# Tuning a minibinder against a Stage 0 sporulation protein A homolog

Target, a Stage 0 sporulation protein A homolog from Eubacteriales (possibly a single domain): MYNVALIDNDIKCLEYMSRLLEGNEHITSLTCFQQRDGYLEELQKGNIHIAFIRLGSPGLHGFSLAKATRKVSPVTRIVFLASADSHAVIAFEERASGYLVLPVKQKRLDEVVENIMKRDLWRRGGLPE

Starting minibinder, 73 residues: MEEIFEEALKLFKKTKDDEEESKEVKDYKLRARKDKESGRITATVTFPNGMRKTRARRNYDEAEDYVEEIFEN

The site on the target comprises a helix carrying Ser18, Arg19 and Glu22, a loop from Asn24 to Thr28, and a strand from Ser29 to Phe33. The binder lays its fourth strand alongside, with residues 52, 54 and 56 forming backbone hydrogen bonds to the target's Cys32, Leu30 and Thr28, respectively.

All structures and binding outcomes here are computed predictions, not measurements. Each candidate is built on the best design so far and compared with it, and every substitution is in the binder.

## Candidate 1

Arg52Leu + Ala56Ile is predicted to bind better. Arg52 has a salt bridge to the target's Glu15 and a hydrogen bond to its Ser18; leucine gives up both and packs against Cys32. Further along the fourth strand, isoleucine reaches the target's Glu22, Ile27 and Thr28, where alanine offers only a backbone hydrogen bond.

Both positions keep their backbone pairing. Added nonpolar contact probably explains the gain, though neither substitution can claim it alone. Both carry forward.

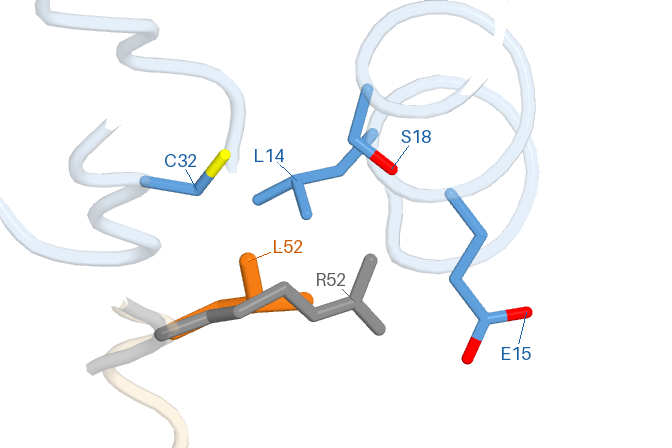
Arg52Leu near the target's Leu14, Glu15, Ser18 and Cys32, with the old side chain gray, the new one orange and target residues blue. Dashes in these pictures mark polar contacts in a single prediction; the description keeps to bonds found in a majority of the models.

## Candidate 2

With Arg33His + Ile56Met, predicted binding is essentially unchanged. Arg33, on the binder's second strand, pairs with the target's Glu22 but sits near the like-charged Arg19. Histidine makes no lasting contact, so losing an attraction and a repulsion may roughly cancel.

Met56 reproduces the contacts of isoleucine, while the binder's Asn73 loses its backbone hydrogen bond to the target's Lys45. Neither substitution is kept.

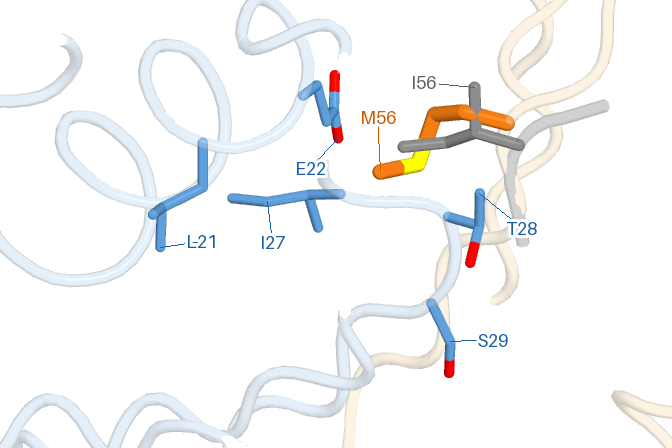
Ile56Met beside the target's Glu22, Ile27 and Thr28.

## Candidate 3

Arg55Phe is predicted to bind far worse, and the binder no longer has a reliable placement. Arg55, on the fourth strand, both rests against the target's Ser29 and hydrogen-bonds to it. A rigid phenyl ring cannot supply that bond and may fit poorly beside the paired strands. Arginine stays.

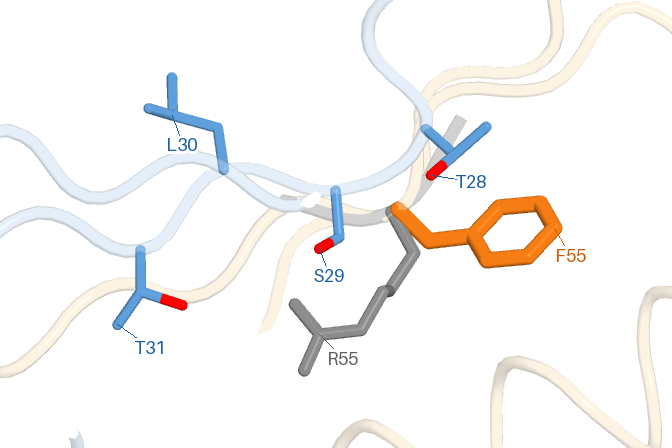
Arg55Phe alongside the target's Thr28, Ser29, Leu30 and Thr31.

## Candidate 4

Glu20Gln + Arg40Ile lowers predicted affinity sharply. Glu20, on the binder's first strand, forms a salt bridge with the target's Arg19, and Arg40, on the third, hydrogen-bonds to the backbone of the target's Asn24.

Glutamine lacks the charge, and isoleucine has no side-chain donor. Either loss could matter, but the modelled complex is too uncertain to show new contacts. The pair is discarded.

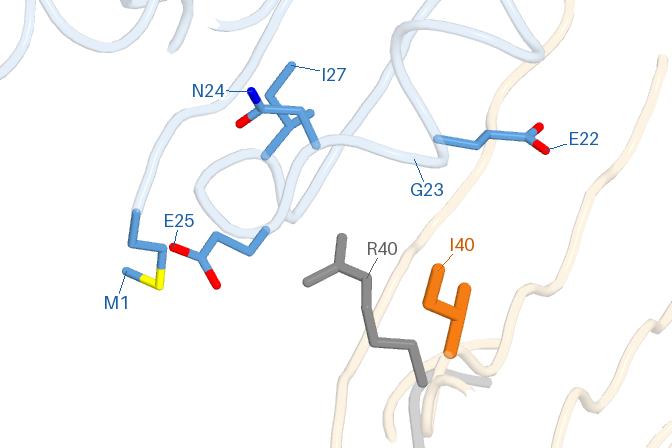
Arg40Ile near the target's Glu22, Asn24, Glu25 and Ile27.

## Candidate 5

For Phe12Ser + Asp27Gly, predicted binding is greatly reduced, with no dependable docking position. Neither Phe12, in the binder's first helix, nor Asp27, in one of its loops, makes a lasting contact with the target, so the interface doesn't explain this. An effect on the binder's own fold is possible. Both are dropped.

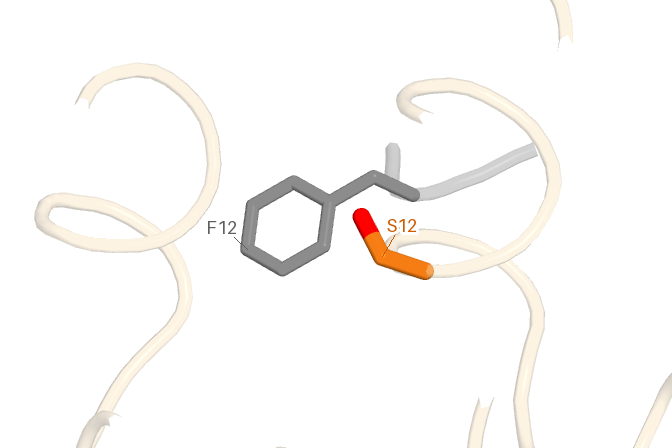
Phe12Ser, with no target residue near enough to draw.

## Candidate 6

Thr54Ile is predicted to bind much worse and leaves the binder's placement unresolved. Thr54 sits in the middle of the paired strand, bonded to the backbone of the target's Leu30 and packed against its Glu22.

Both amino acids are beta-branched and suit strands, but isoleucine replaces a hydroxyl with an ethyl group. That may be too bulky or too greasy next to a carboxylate. Threonine remains.

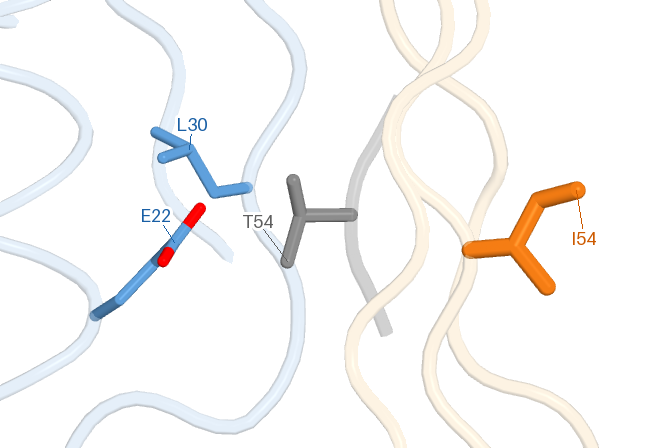
Thr54Ile laid onto the earlier design's pose, with the target's Glu22 and Leu30.

## Candidate 7

Predicted affinity is far lower with Arg31Gln + Arg55Glu, and no trustworthy complex emerges. Arg31, on the binder's second strand, forms a salt bridge with the target's Glu22 and lies against Arg19 despite their shared charge. Glutamine cannot make that salt bridge, and glutamate at 55 is shorter than the arginine that meets the target's Ser29.

The pair also makes the binder more negative near the target's acidic Glu22 and Glu25. These effects can't be separated, and both arginines stay.

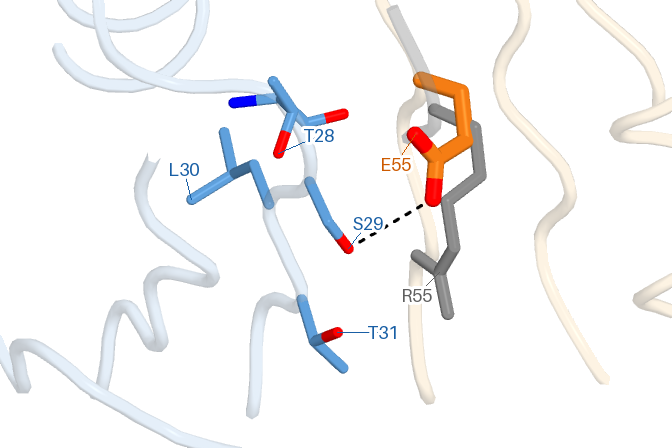
Arg55Glu next to the target's Thr28, Ser29, Leu30 and Thr31.

## Candidate 8

Met51Ile + Leu52Met improves predicted binding. Met51 touches the target's Thr31 and Phe33, whereas isoleucine touches only Phe33. Met52 keeps leucine's packing and backbone bond with the target's Cys32, and the binder's Thr54 now also packs against the target's Leu30.

The contacts change too little to explain the gain clearly. Isoleucine's preference for strands or methionine's flexibility might help the chains settle together. This becomes the best design so far.

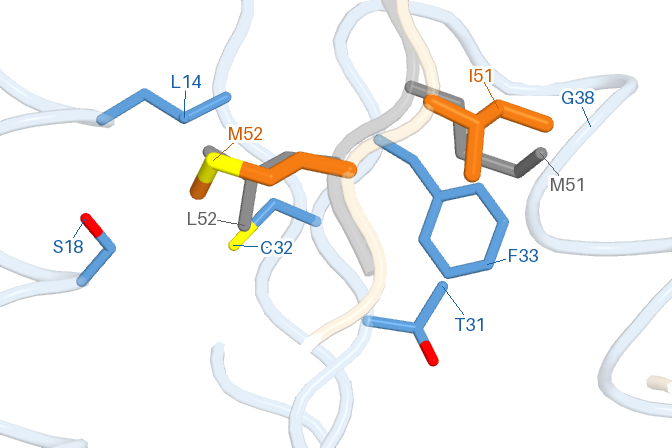
Met51Ile + Leu52Met with the target's Thr31, Cys32 and Phe33.

## Candidate 9

Thr54Ile, now alongside Ile51 and Met52, is predicted to bind far worse. Here threonine packs against both Glu22 and Leu30 of the target, while the isoleucine variant has no credible placement. The new neighbors apparently don't make the larger side chain acceptable, so it is set aside.

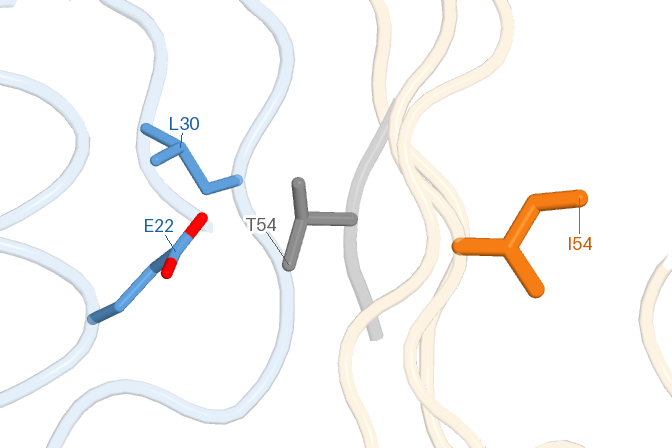
Thr54Ile superimposed on the earlier design's pose, near the target's Glu22 and Leu30.

## Candidate 10

With Arg40Tyr, predicted binding is reduced. At this stage Arg40 only grazes the target's Glu22, Asn24 and Glu25, while tyrosine makes a hydrogen bond to the Glu25 backbone.

That new bond doesn't account for the outcome. Perhaps a positive charge near this acidic patch is worth more, even without close contact. Arginine is retained.

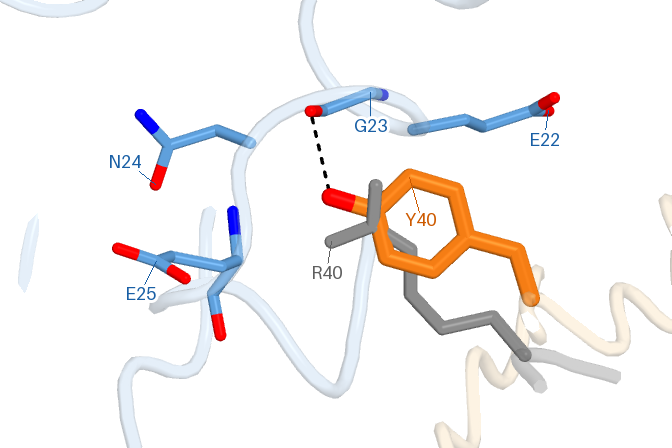
Arg40Tyr by the target's Glu22, Gly23, Asn24 and Glu25.

## Candidate 11

Asp27Gly + Met52Arg is predicted to bind worse. Binder position 27 stays clear of the target with either residue. Arg52 recovers the salt bridge to the target's Glu15 and the hydrogen bond to Ser18, while keeping methionine's contacts with Cys32.

Those polar bonds may not repay the cost of stripping water from arginine, which would fit candidate 1. However, Asp27Gly also appears in candidate 5 and could be responsible by loosening its loop. Neither is adopted.

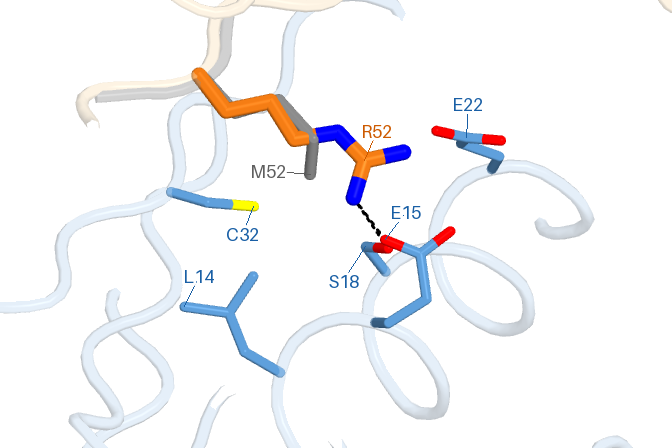
Met52Arg among the target's Leu14, Glu15, Ser18 and Cys32.

## Candidate 12

Ile56Phe brings a large drop in predicted affinity. The ring touches the target's Glu22, Ile27 and Thr28, as isoleucine does, and reaches Ser29 too. But the backbone hydrogen bond to Thr28 disappears, and the binder's Thr54 stops packing against the target's Leu30.

Alanine, isoleucine and methionine all preserve that bond, which suggests the rigid ring pries this end of the strand away. Isoleucine stays.

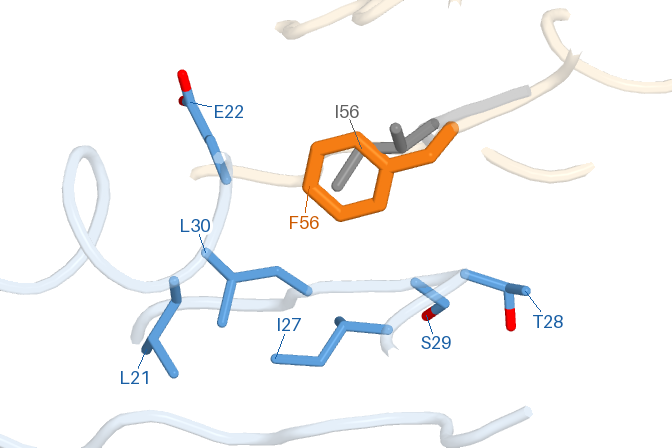
Ile56Phe against the target's Glu22, Ile27, Thr28 and Ser29.

## Candidate 13

Predicted affinity is higher with Phe12Asn. Neither residue makes a lasting contact with the target from this spot in the binder's first helix, so any benefit is presumably indirect. The result also shows that the predictions don't require an aromatic residue here, whatever happens in candidate 5. Asn12 joins the best design so far.

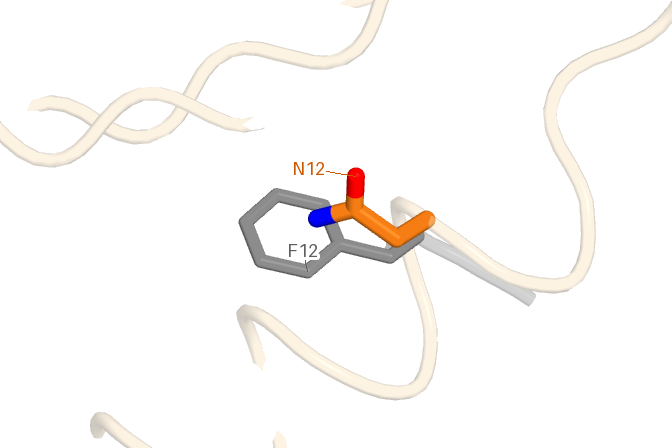
Phe12Asn, with no target residue within drawing distance.

## Candidate 14

Thr54Ile, this time with Asn12 present, leaves predicted binding greatly reduced. Threonine still packs against the target's Glu22 and pairs with the Leu30 backbone, and isoleucine again yields no reliable complex. The same result in three backgrounds points to a local need for a small or polar side chain. Thr54 is kept.

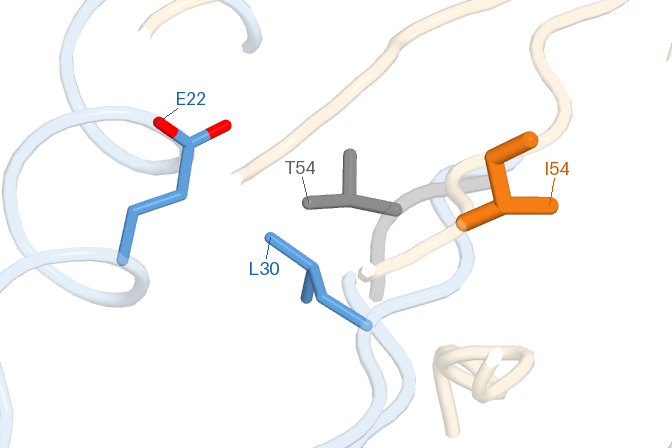
Thr54Ile overlaid on the earlier design's pose, beside the target's Glu22 and Leu30.

## Candidate 15

Arg31Lys is predicted to bind worse. Lysine keeps the charge but holds neither arginine's salt bridge to the target's Glu22 nor its packing against Arg19. The binder's Arg33 moves against Arg19 instead.

Charge alone seems insufficient. Arginine's longer reach and flat guanidinium group may let it lie against one residue while bonding to the other, and it stays in place.

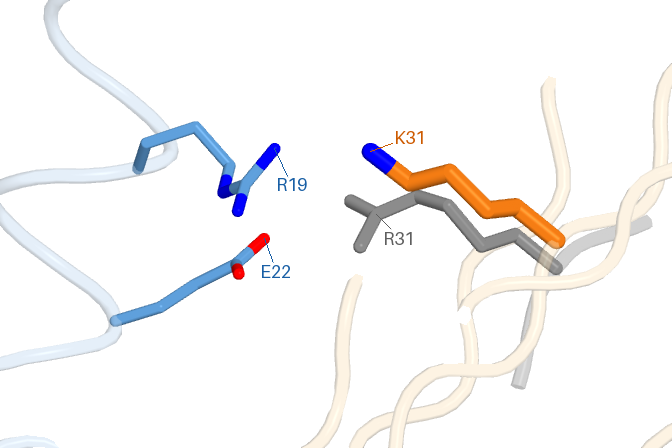
Arg31Lys with the target's Arg19 and Glu22.

## Candidate 16

When Arg40Tyr is made in the Asn12 background, predicted affinity is lower. Arginine here hydrogen-bonds to the backbone of the target's Glu22, whereas tyrosine only packs against Glu25. Together with candidate 10, this suggests that the acidic patch and its backbone carbonyls suit a flexible, positive donor. Tyrosine is not kept.

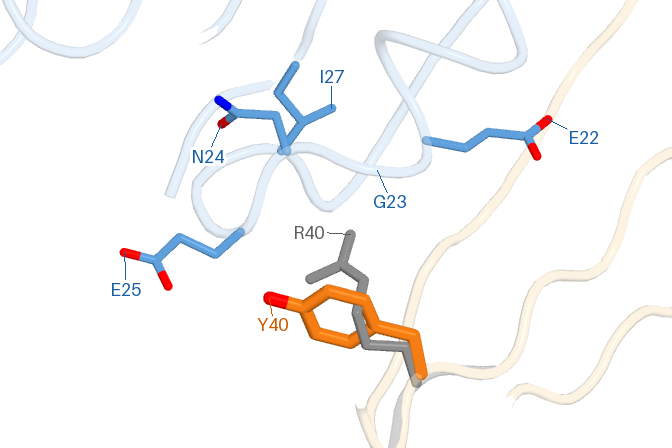
Arg40Tyr near the target's Glu22, Asn24, Glu25 and Ile27.

## The resulting design

The best design overall is candidate 13: MEEIFEEALKLNKKTKDDEEESKEVKDYKLRARKDKESGRITATVTFPNGIMKTRIRRNYDEAEDYVEEIFEN

It differs from the start by Phe12Asn + Met51Ile + Arg52Met + Ala56Ile and is predicted to bind far better, with a confidently modelled interface. In that model, the binder's Thr42 also packs against the target's Glu22, and its Arg57 hydrogen-bonds to the backbone of the target's Thr28.

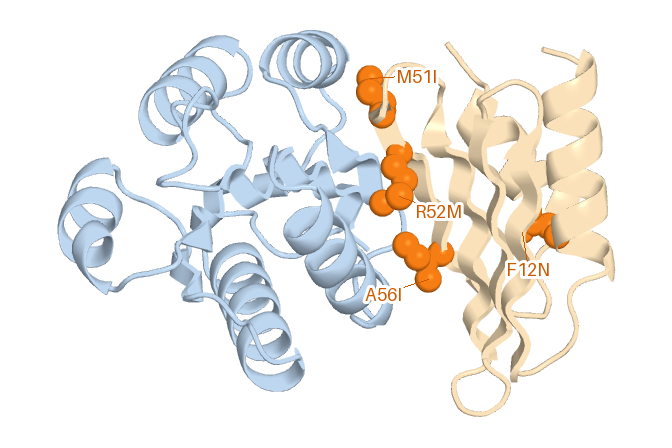
The final complex, with the target pale blue, the binder pale orange and side chains that differ from the start as orange spheres.

## What this target wants

The predictions favor a binder strand whose positions 52, 54 and 56 pair with the target's backbone at Cys32, Leu30 and Thr28. Along it, they favor nonpolar side chains that leave the pairing intact: Ile51 against the target's Phe33, Met52 against Cys32, and isoleucine, or perhaps methionine, at 56 against Glu22, Ile27 and Thr28. Between these, they favor the small, polar Thr54 and an Arg55 that can hydrogen-bond to the target's Ser29.

Around the target's helix and loop, the predictions favor the binder's Arg31 for Glu22 and Arg19, and its Arg40 for the nearby acidic patch. The binder's Glu20 complements the target's Arg19, though it is never changed alone. Away from the interface, asparagine is favored over phenylalanine at binder position 12.

The substitutions to avoid most, on these predictions, are isoleucine at 54 and phenylalanine at 55 or 56, followed by lysine at 31 and tyrosine at 40. Extra contacts seem to be poor compensation when they cost a backbone bond between the strands.